# Designing a minibinder against a carboxymuconolactone decarboxylase family protein

A methionine, just after a pair of lysines near the end of a helix, is the landmark of this site on a carboxymuconolactone decarboxylase family protein from Kangiella. Around it lie hydrophobic residues, acidic side chains and short loops.

Target sequence: MSLFESHTVDSAPEGSKEILEGAQKQLGFLPNLYANLAEAPQTLKAYMQLSDLMENSSFSAEEQEVIFLTASVENGCEFCVAAHSVIAKKMVGVAEDIVNAIRDRDDTDSDKINALIRFTQGVIQDRGWVDEKAVKTFLEAGFTKQQVLEVVLGVAMKTISNYTNHITGTETNKEFQAEAWSKDS

The starting design is a helical minibinder of 92 residues: SDEFEEELREELREVLDAFMERIEEAGEELNDEEFQSAYKSFDRAIEEIAEDFIEEYGSEEAEEIAKKLAQEYMREFYRFMRKFFFAWLFKQ

The two are predicted to dock like this:
């Protein structure tokens, strides 16, 4: 039993209503994450704005999903791992073996994708205290200094969603259950 | 120049509109493979237009414009596809 209400457009605080209406029209349903975020209109707004900024980043859609999935596995967010697995596999077309490797904390066959995974993990694990060697390794894999900081943007975005889901006990929408995932200790 | 940029925008917009119309007409009949194919086909079409533009004009300016606009139209198609993707997913 969660202490937090899973809002509808009607029950949501006034500052969240327009955002929820827009998301529902754009997606065709209201994700449970957004229903829970709606309790804090500014947090919901921040998440939506960061999502838009990540979409406009210099990363491809595939690279964006790699960052989101990696961060969500690292933070142990069952909702977001399921959601991003569906999006990555079914909408974006990320290879299933890449998605499954990230979910299982394995290497992929791509050195460049592995470098992105490892750098994202390092940013989260060390709370930004990555060393110069880690940055150089990421750059040598073919990424840019702009992308170093865009990983930080993606991590910030997923911190909002992953932590909200932990605190509010967000249930994974049935639409994502095909890719259900359980964190391991 | 701005005229090259506007010419490229018109080509990309025509392709975007054609793909969106096809998806709207297919509606509820799209399956997983058709959905992924549409996204990949759009991505390939945008890349081909961008590459042809870069080859035709052959400058760093042309390359920068092509990259910027390809990303812009990919984002617009992606947002369009999200609604149809999730609506389709609910019916499975």
């Amino acid at each position: 039993m969660s202490l937090f209400e899973s809002h509808t457009v009607d029950s949501a605080p006034e500052g969240s209503k327009e955002i929820l209406e827009g998301a529902q029209k754009q997606l065709g349903f209201l994700p449970n994450l957004y229903a829970n975020l709606a309790e804090a209109p500014q947090t919901l707004k921040a998440y939506m704005q960061l999502s838009d900024l990540m979409e406009n980043s210099s990363f491809s859609a595939e690279e964006q999903e790699v960052i989101f999935l990696t961060a969500s596995v690292e933070n142990g967010c069952e909702f977001c791992v399921a959601a991003h697995s569906v999006i990555a596999k079914k909408m974006v077309g990320v290879a299933e073996d890449i998605v499954n490797a990230i979910r299982d904390r394995d290497d992929t066959d791509s050195d460049k994708i592995n470098a992105l995974i490892r750098f994202t993990q390092g940013v989260i694990q060390d709370r930004g205290w990555v060393d110069e060697k880690a940055v150089k390794t990421f750059l040598e894999a073919g990424f840019t200094k702009q992308q170093v900081l865009e990983v930080v943007l993606g991590v910030a975005m997923k911190t909002i969603s992953n932590y909200t889901n932990h605190i509010t006990g967000t249930e994974t929408n049935k639409e994502f259950q095909a890719e259900a995932w359980s964190k391991d200790s | 120049s701005d005229e090259f940029e506007e010419e490229l925008r018109e080509e990309l917009r025509e392709v975007l509109d054609a793909f969106m119309e096809r998806i709207e007409e297919a509606g509820e009949e799209l399956n997983d493979e058709e959905f992924q194919s549409a996204y990949k086909s759009f991505d390939r079409a945008i890349e081909e237009i961008a590459e042809d533009f870069i080859e035709e004009y052959g400058s760093e300016e042309a390359e920068e414009i092509a990259k910027k606009l390809a990303q812009e139209y990919m984002r617009e198609f992606y947002r369009f596809m999200r609604k149809f993707f999730f609506a389709w997913l609910f019916k499975q």

All structures here, and all verdicts on binding, are computed rather than measured. Each variant is built on and compared with the baseline, the best design so far. Substitutions are always in the binder.

## Q36T

Q36T, in helix 2, is expected to enhance affinity. The starting design has no reliably modelled binding mode, whereas the variant places T36 against target K90 and G93. A compact threonine may fit better than a long glutamine beside the glycine's backbone. This variant becomes the baseline.

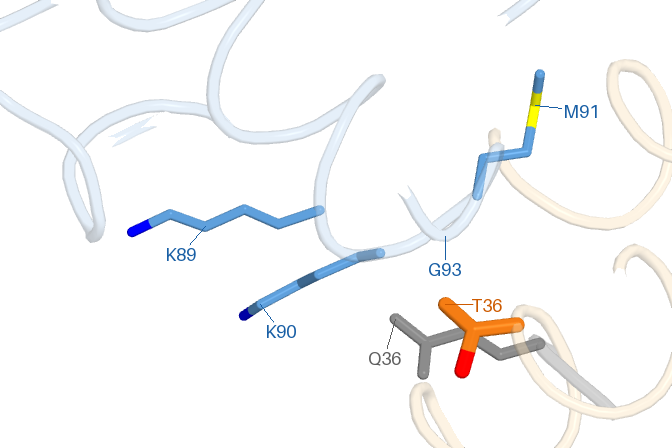
Q36T, with the old side chain in gray, the new one in orange, and target K89, K90, M91 and G93 in blue. Dashes in these pictures mark polar contacts in a single prediction; the text follows the consensus of the predictions, so the two can differ.

## R79Y/R82H

In helix 3, R79Y/R82H is expected to reduce affinity sharply. In the baseline, R79 forms salt bridges with target D52 and E55 and hydrogen-bonds to target N56, while R82 pairs with target E55 and rests on target M91. The variant cannot be placed with confidence, probably because neither ring supplies the positive charge that complements this acidic patch.

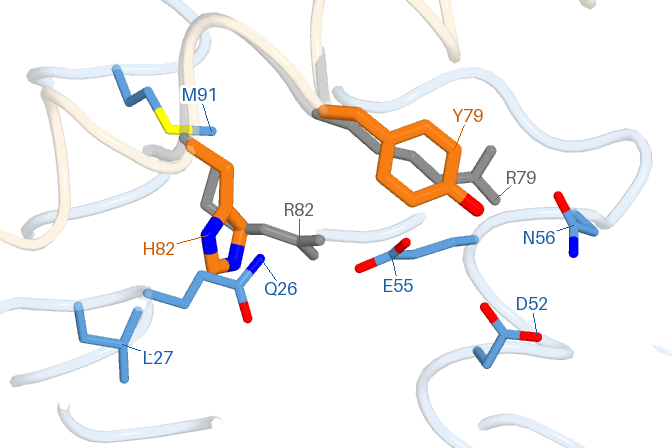
R79Y/R82H laid onto the baseline's pose, with target Q26, L27, D52, E55, N56 and M91.

## Y78A/F85R

A large reduction in affinity is predicted for Y78A/F85R. Both original rings lie against target M91, with Y78 also meeting target E55 and A61, and F85 meeting target V86 and K90. Alanine removes bulk, and arginine brings charge to a greasy surface beside a lysine. Either could explain why no clear complex emerges.

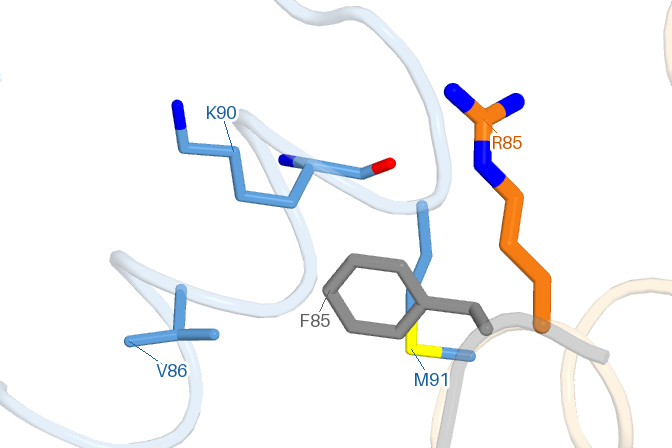
F85R beside target V86, K90 and M91.

## R75S/A87Y

R75S/A87Y is expected to reduce affinity. R75 hydrogen-bonds to the backbone of target E55 and S57 and leans on target N56, while A87, further along helix 3, only grazes target L27. The variant's placement is uncertain. Serine may be too short to reach that backbone, or tyrosine too bulky for its position.

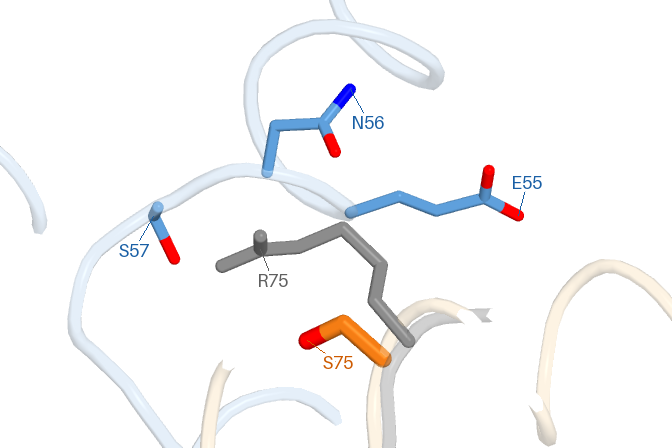
R75S with target E55, N56 and S57.

## K83Q

On its own, K83Q is expected to reduce affinity. K83 makes only glancing contact with target Q26, yet without it the binder has no well-defined position. That contact does not explain the result, although the lost positive charge might matter at longer range.

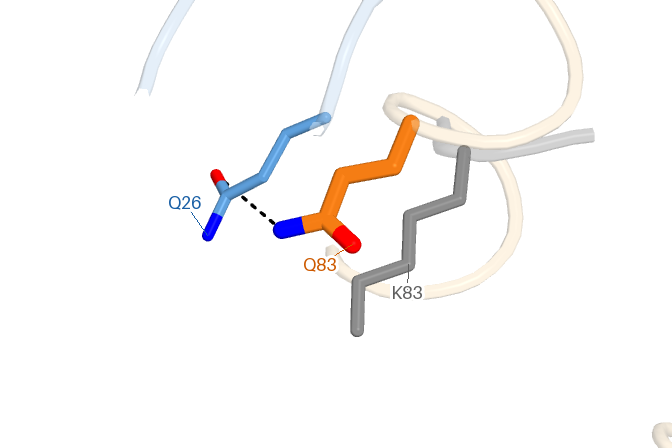
K83Q next to target Q26.

## R82Y/F85M

With R82Y/F85M, predicted affinity falls steeply. Tyrosine cannot reproduce the salt bridge from R82 to target E55, and flexible methionine may cover target V86, K90 and M91 less well than F85 does. No dependable complex is modelled, and the two effects cannot be separated.

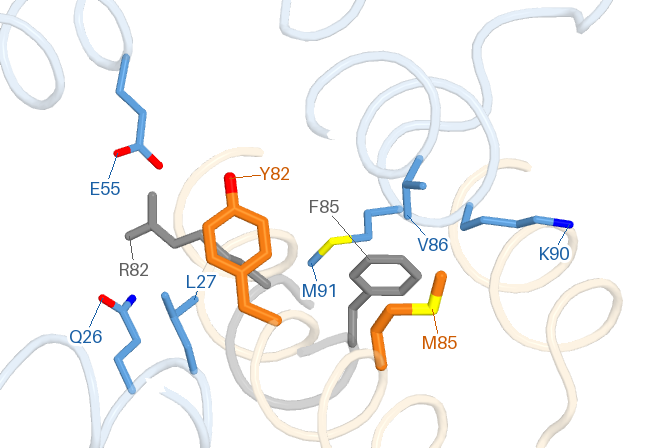
R82Y/F85M among target Q26, L27, E55, V86, K90 and M91.

## R75N/K83N

R75N/K83N is expected to reduce affinity greatly. The binding mode becomes unclear as helix 3 loses two positive charges, including the lysine near target Q26. Asparagine can donate hydrogen bonds, but it probably falls short of the backbone of target E55 and S57 that R75 reaches.

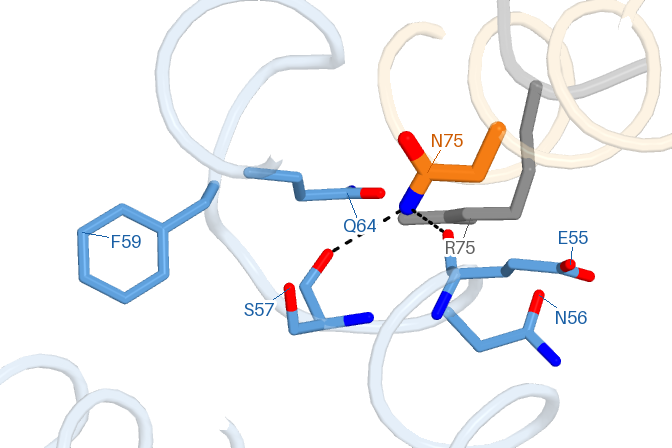
R75N with target E55, N56, S57, F59 and Q64.

## R75K/F85Y

The pair R75K/F85Y is expected to reduce affinity by a wide margin. Both substitutions are conservative, yet the variant finds no convincing fit. Lysine may miss arginine's hydrogen bonds to the target backbone, or the tyrosine hydroxyl may be costly to bury against target V86 and M91.

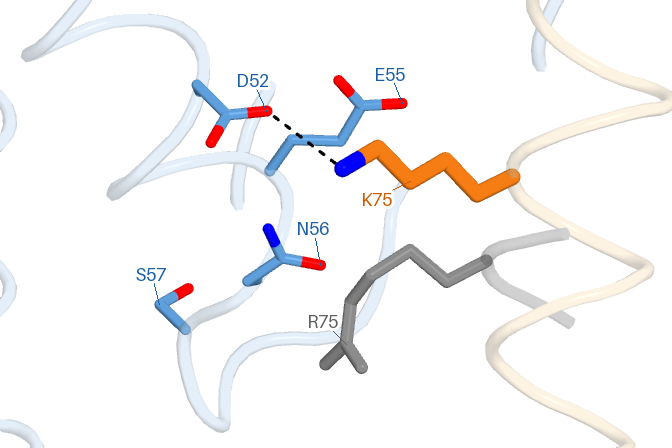
R75K near target D52, E55, N56 and S57.

## F35W/K83Y

For F35W/K83Y, the prediction is much lower affinity. F35, in helix 2, just brushes target K90 and M91, as K83 does target Q26. Such light contacts say little about why the variant cannot be positioned reliably, though crowding and lost charge are both possible. The baseline still carries only Q36T.

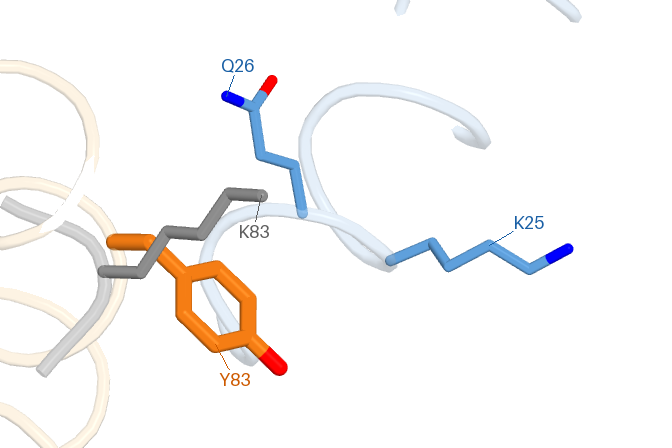
K83Y beside target K25 and Q26.

## R82K/A87Q

R82K/A87Q is expected to enhance affinity. K82 keeps arginine's salt bridge to target E55 and its packing on target M91. Where A87 hardly reached target L27, Q87 packs against it, forms a backbone-to-backbone hydrogen bond with it, and hydrogen-bonds to the backbone of target K25 and Q26. These new bonds plausibly help, but neither substitution is tested alone. Both are carried forward.

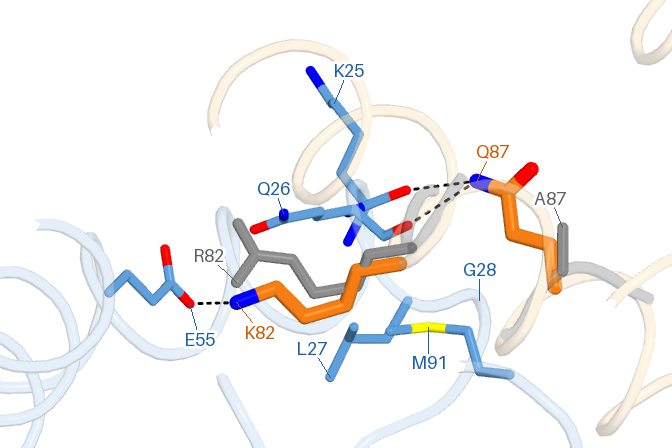
R82K/A87Q with target K25, Q26, L27, G28, E55 and M91.

## T36F/F86I

T36F/F86I is expected to reduce affinity severely. Binder F86 sits in a hydrophobic cluster of target L27, F29, I87 and F176, which the smaller, branched isoleucine may fill poorly. A phenyl ring may also be too large where T36 meets target K90 and G93. The variant has no trustworthy modelled arrangement and is set aside.

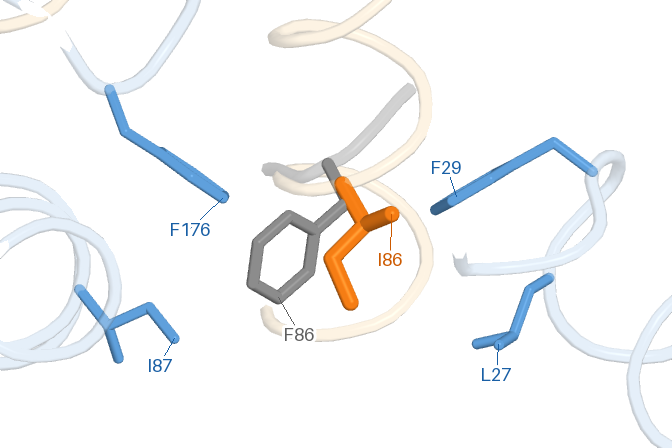
F86I among target L27, F29, I87 and F176.

## R75Q/Q87V

Affinity is expected to drop with R75Q/Q87V. In this baseline R75 bonds to the backbone of target N56 and S57 and packs on that asparagine, whereas Q75 bonds to the backbone of target E55. V87 loses glutamine's hydrogen bonds and merely skims target L27 and G28.

Elsewhere, Q71 gains a bond to the backbone of target S57, and F85 and L89 gain packing, while D32, T36 and F90 lose some. The gains apparently fail to offset the losses.

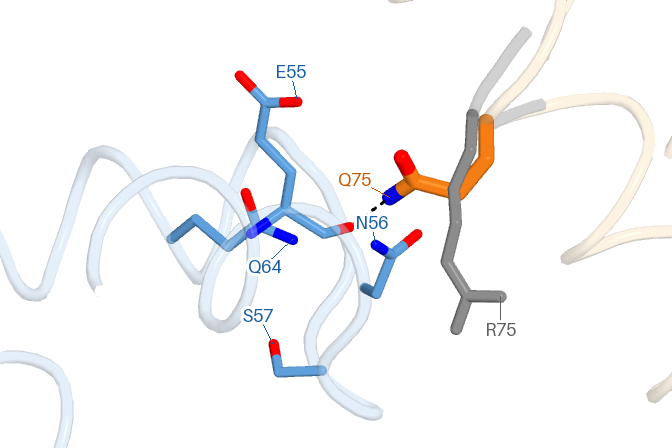
R75Q with target E55, N56, S57 and Q64.

## F90A

F90A, near the end of helix 3, is expected to enhance affinity. Alanine lies against target G28 and F29 just as phenylalanine did, so the contacts offer no clear reason. A small side chain may let the helix settle more comfortably against this loop. A90 joins the baseline.

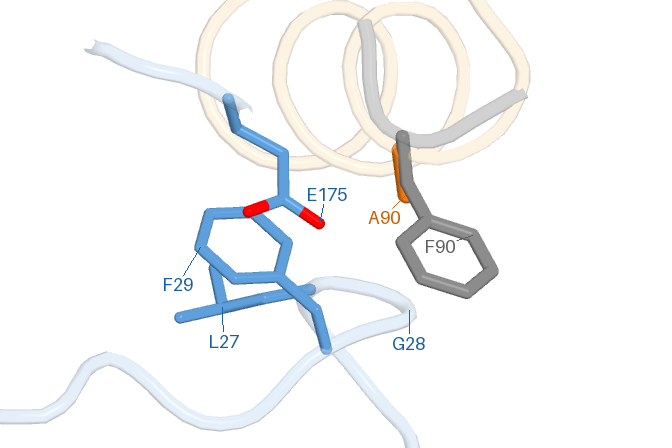
F90A beside target L27, G28, F29 and E175.

## F86L/A90V

F86L/A90V is expected to reduce affinity. L86 retains contact with target L27 but loses target F29, I87 and F176, and V90 keeps target F29 but loses target G28. Leucine seems unable to span the cluster as the ring does, though the bulkier valine could also hold the helix away.

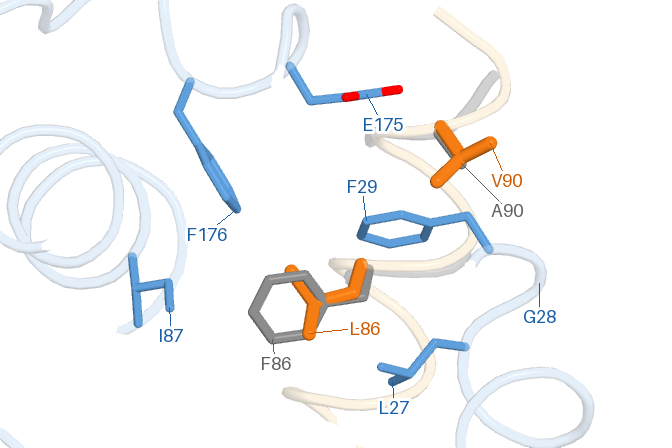
F86L/A90V with target L27, G28, F29, I87, E175 and F176.

## Q71K/R75V

Enhanced affinity is predicted for Q71K/R75V. Q71 has no consistent target contact, but K71 hydrogen-bonds to the backbone of target E55, S57 and F59. Both K71 and V75 pack on target N56, although position 75 loses its backbone bond. R79 trades its bond to target N56 for one to the backbone of target D52.

Lysine's ammonium group suits backbone carbonyls, so K71 appears to take over from R75, one helical turn away. The earlier variants that replace R75 lack this lysine. Both substitutions are kept.

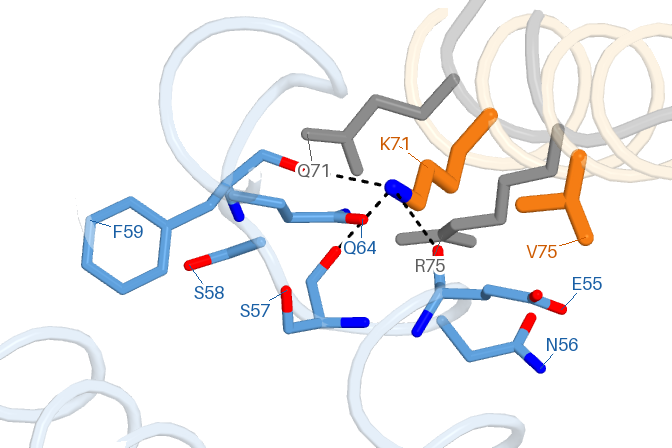
Q71K/R75V with target E55, N56, S57, S58, F59 and Q64.

## E34L/Y78H

E34L/Y78H is expected to enhance affinity. Position 34, in helix 2, has no lasting target contact before or after. H78 keeps tyrosine's packing on target E55 but not on target A61 or M91. Binder Y39 and M81 now meet target M91, while K82 leaves it and R79 loses its backbone bond to target D52.

Repacking around the methionine may help, as may removing a negative charge or stabilizing the helix with leucine. Both substitutions are retained.

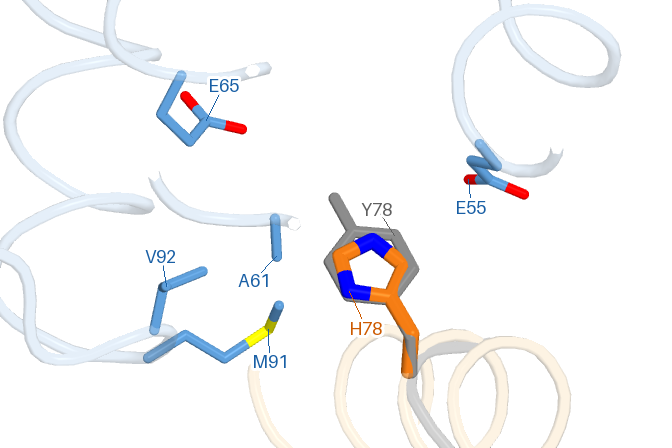
Y78H with target E55, A61, E65, M91 and V92.

## The final design

The best design overall is E34L/Q36T/Q71K/R75V/Y78H/R82K/A87Q/F90A. It has a confidently modelled interface, and its predicted affinity is far above that of the start.

Final sequence: SDEFEEELREELREVLDAFMERIEEAGEELNDELFTSAYKSFDRAIEEIAEDFIEEYGSEEAEEIAKKLAKEYMVEFHRFMKKFFFQWLAKQ

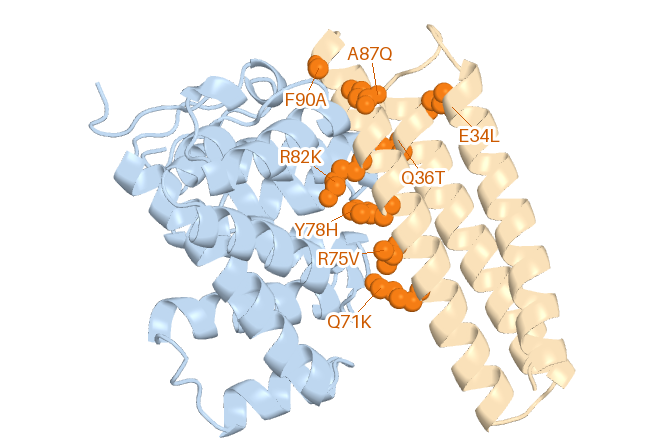
The final complex, with the target in pale blue, the binder in pale orange, and side chains that differ from the start as orange spheres.

## What this target wants from a binder

The predictions favor an interface carried mainly by helix 3, with positive charge facing the target's acidic helix. R79 pairs with target D52 and E55, and lysine or arginine at 82 also engages target E55. The target backbone from E55 to F59 suits a long, charged hydrogen-bond donor, either R75 or K71 accompanied by V75.

Further along, they favor phenylalanine at 85, against target V86, K90 and M91, and at 86, against target L27, F29, I87 and F176. Glutamine at 87 supplies hydrogen bonds to the target backbone, L89 covers target E175 and F176, and a small alanine suits position 90.

Helix 2 supports the region around target M91. The compact T36 and aromatic Y39 pack there alongside M81 of helix 3, while D32 pairs with target K90 and K40 bonds to the backbone of target G93.

The predictions disfavor losing the charge at 79, 82 or 83, replacing either phenylalanine at 85 or 86, enlarging 36 or 90, and removing R75 without another charged donor in reach of the target backbone. Most of these lessons rest on paired substitutions, and only Q36T, K83Q and F90A are tested alone.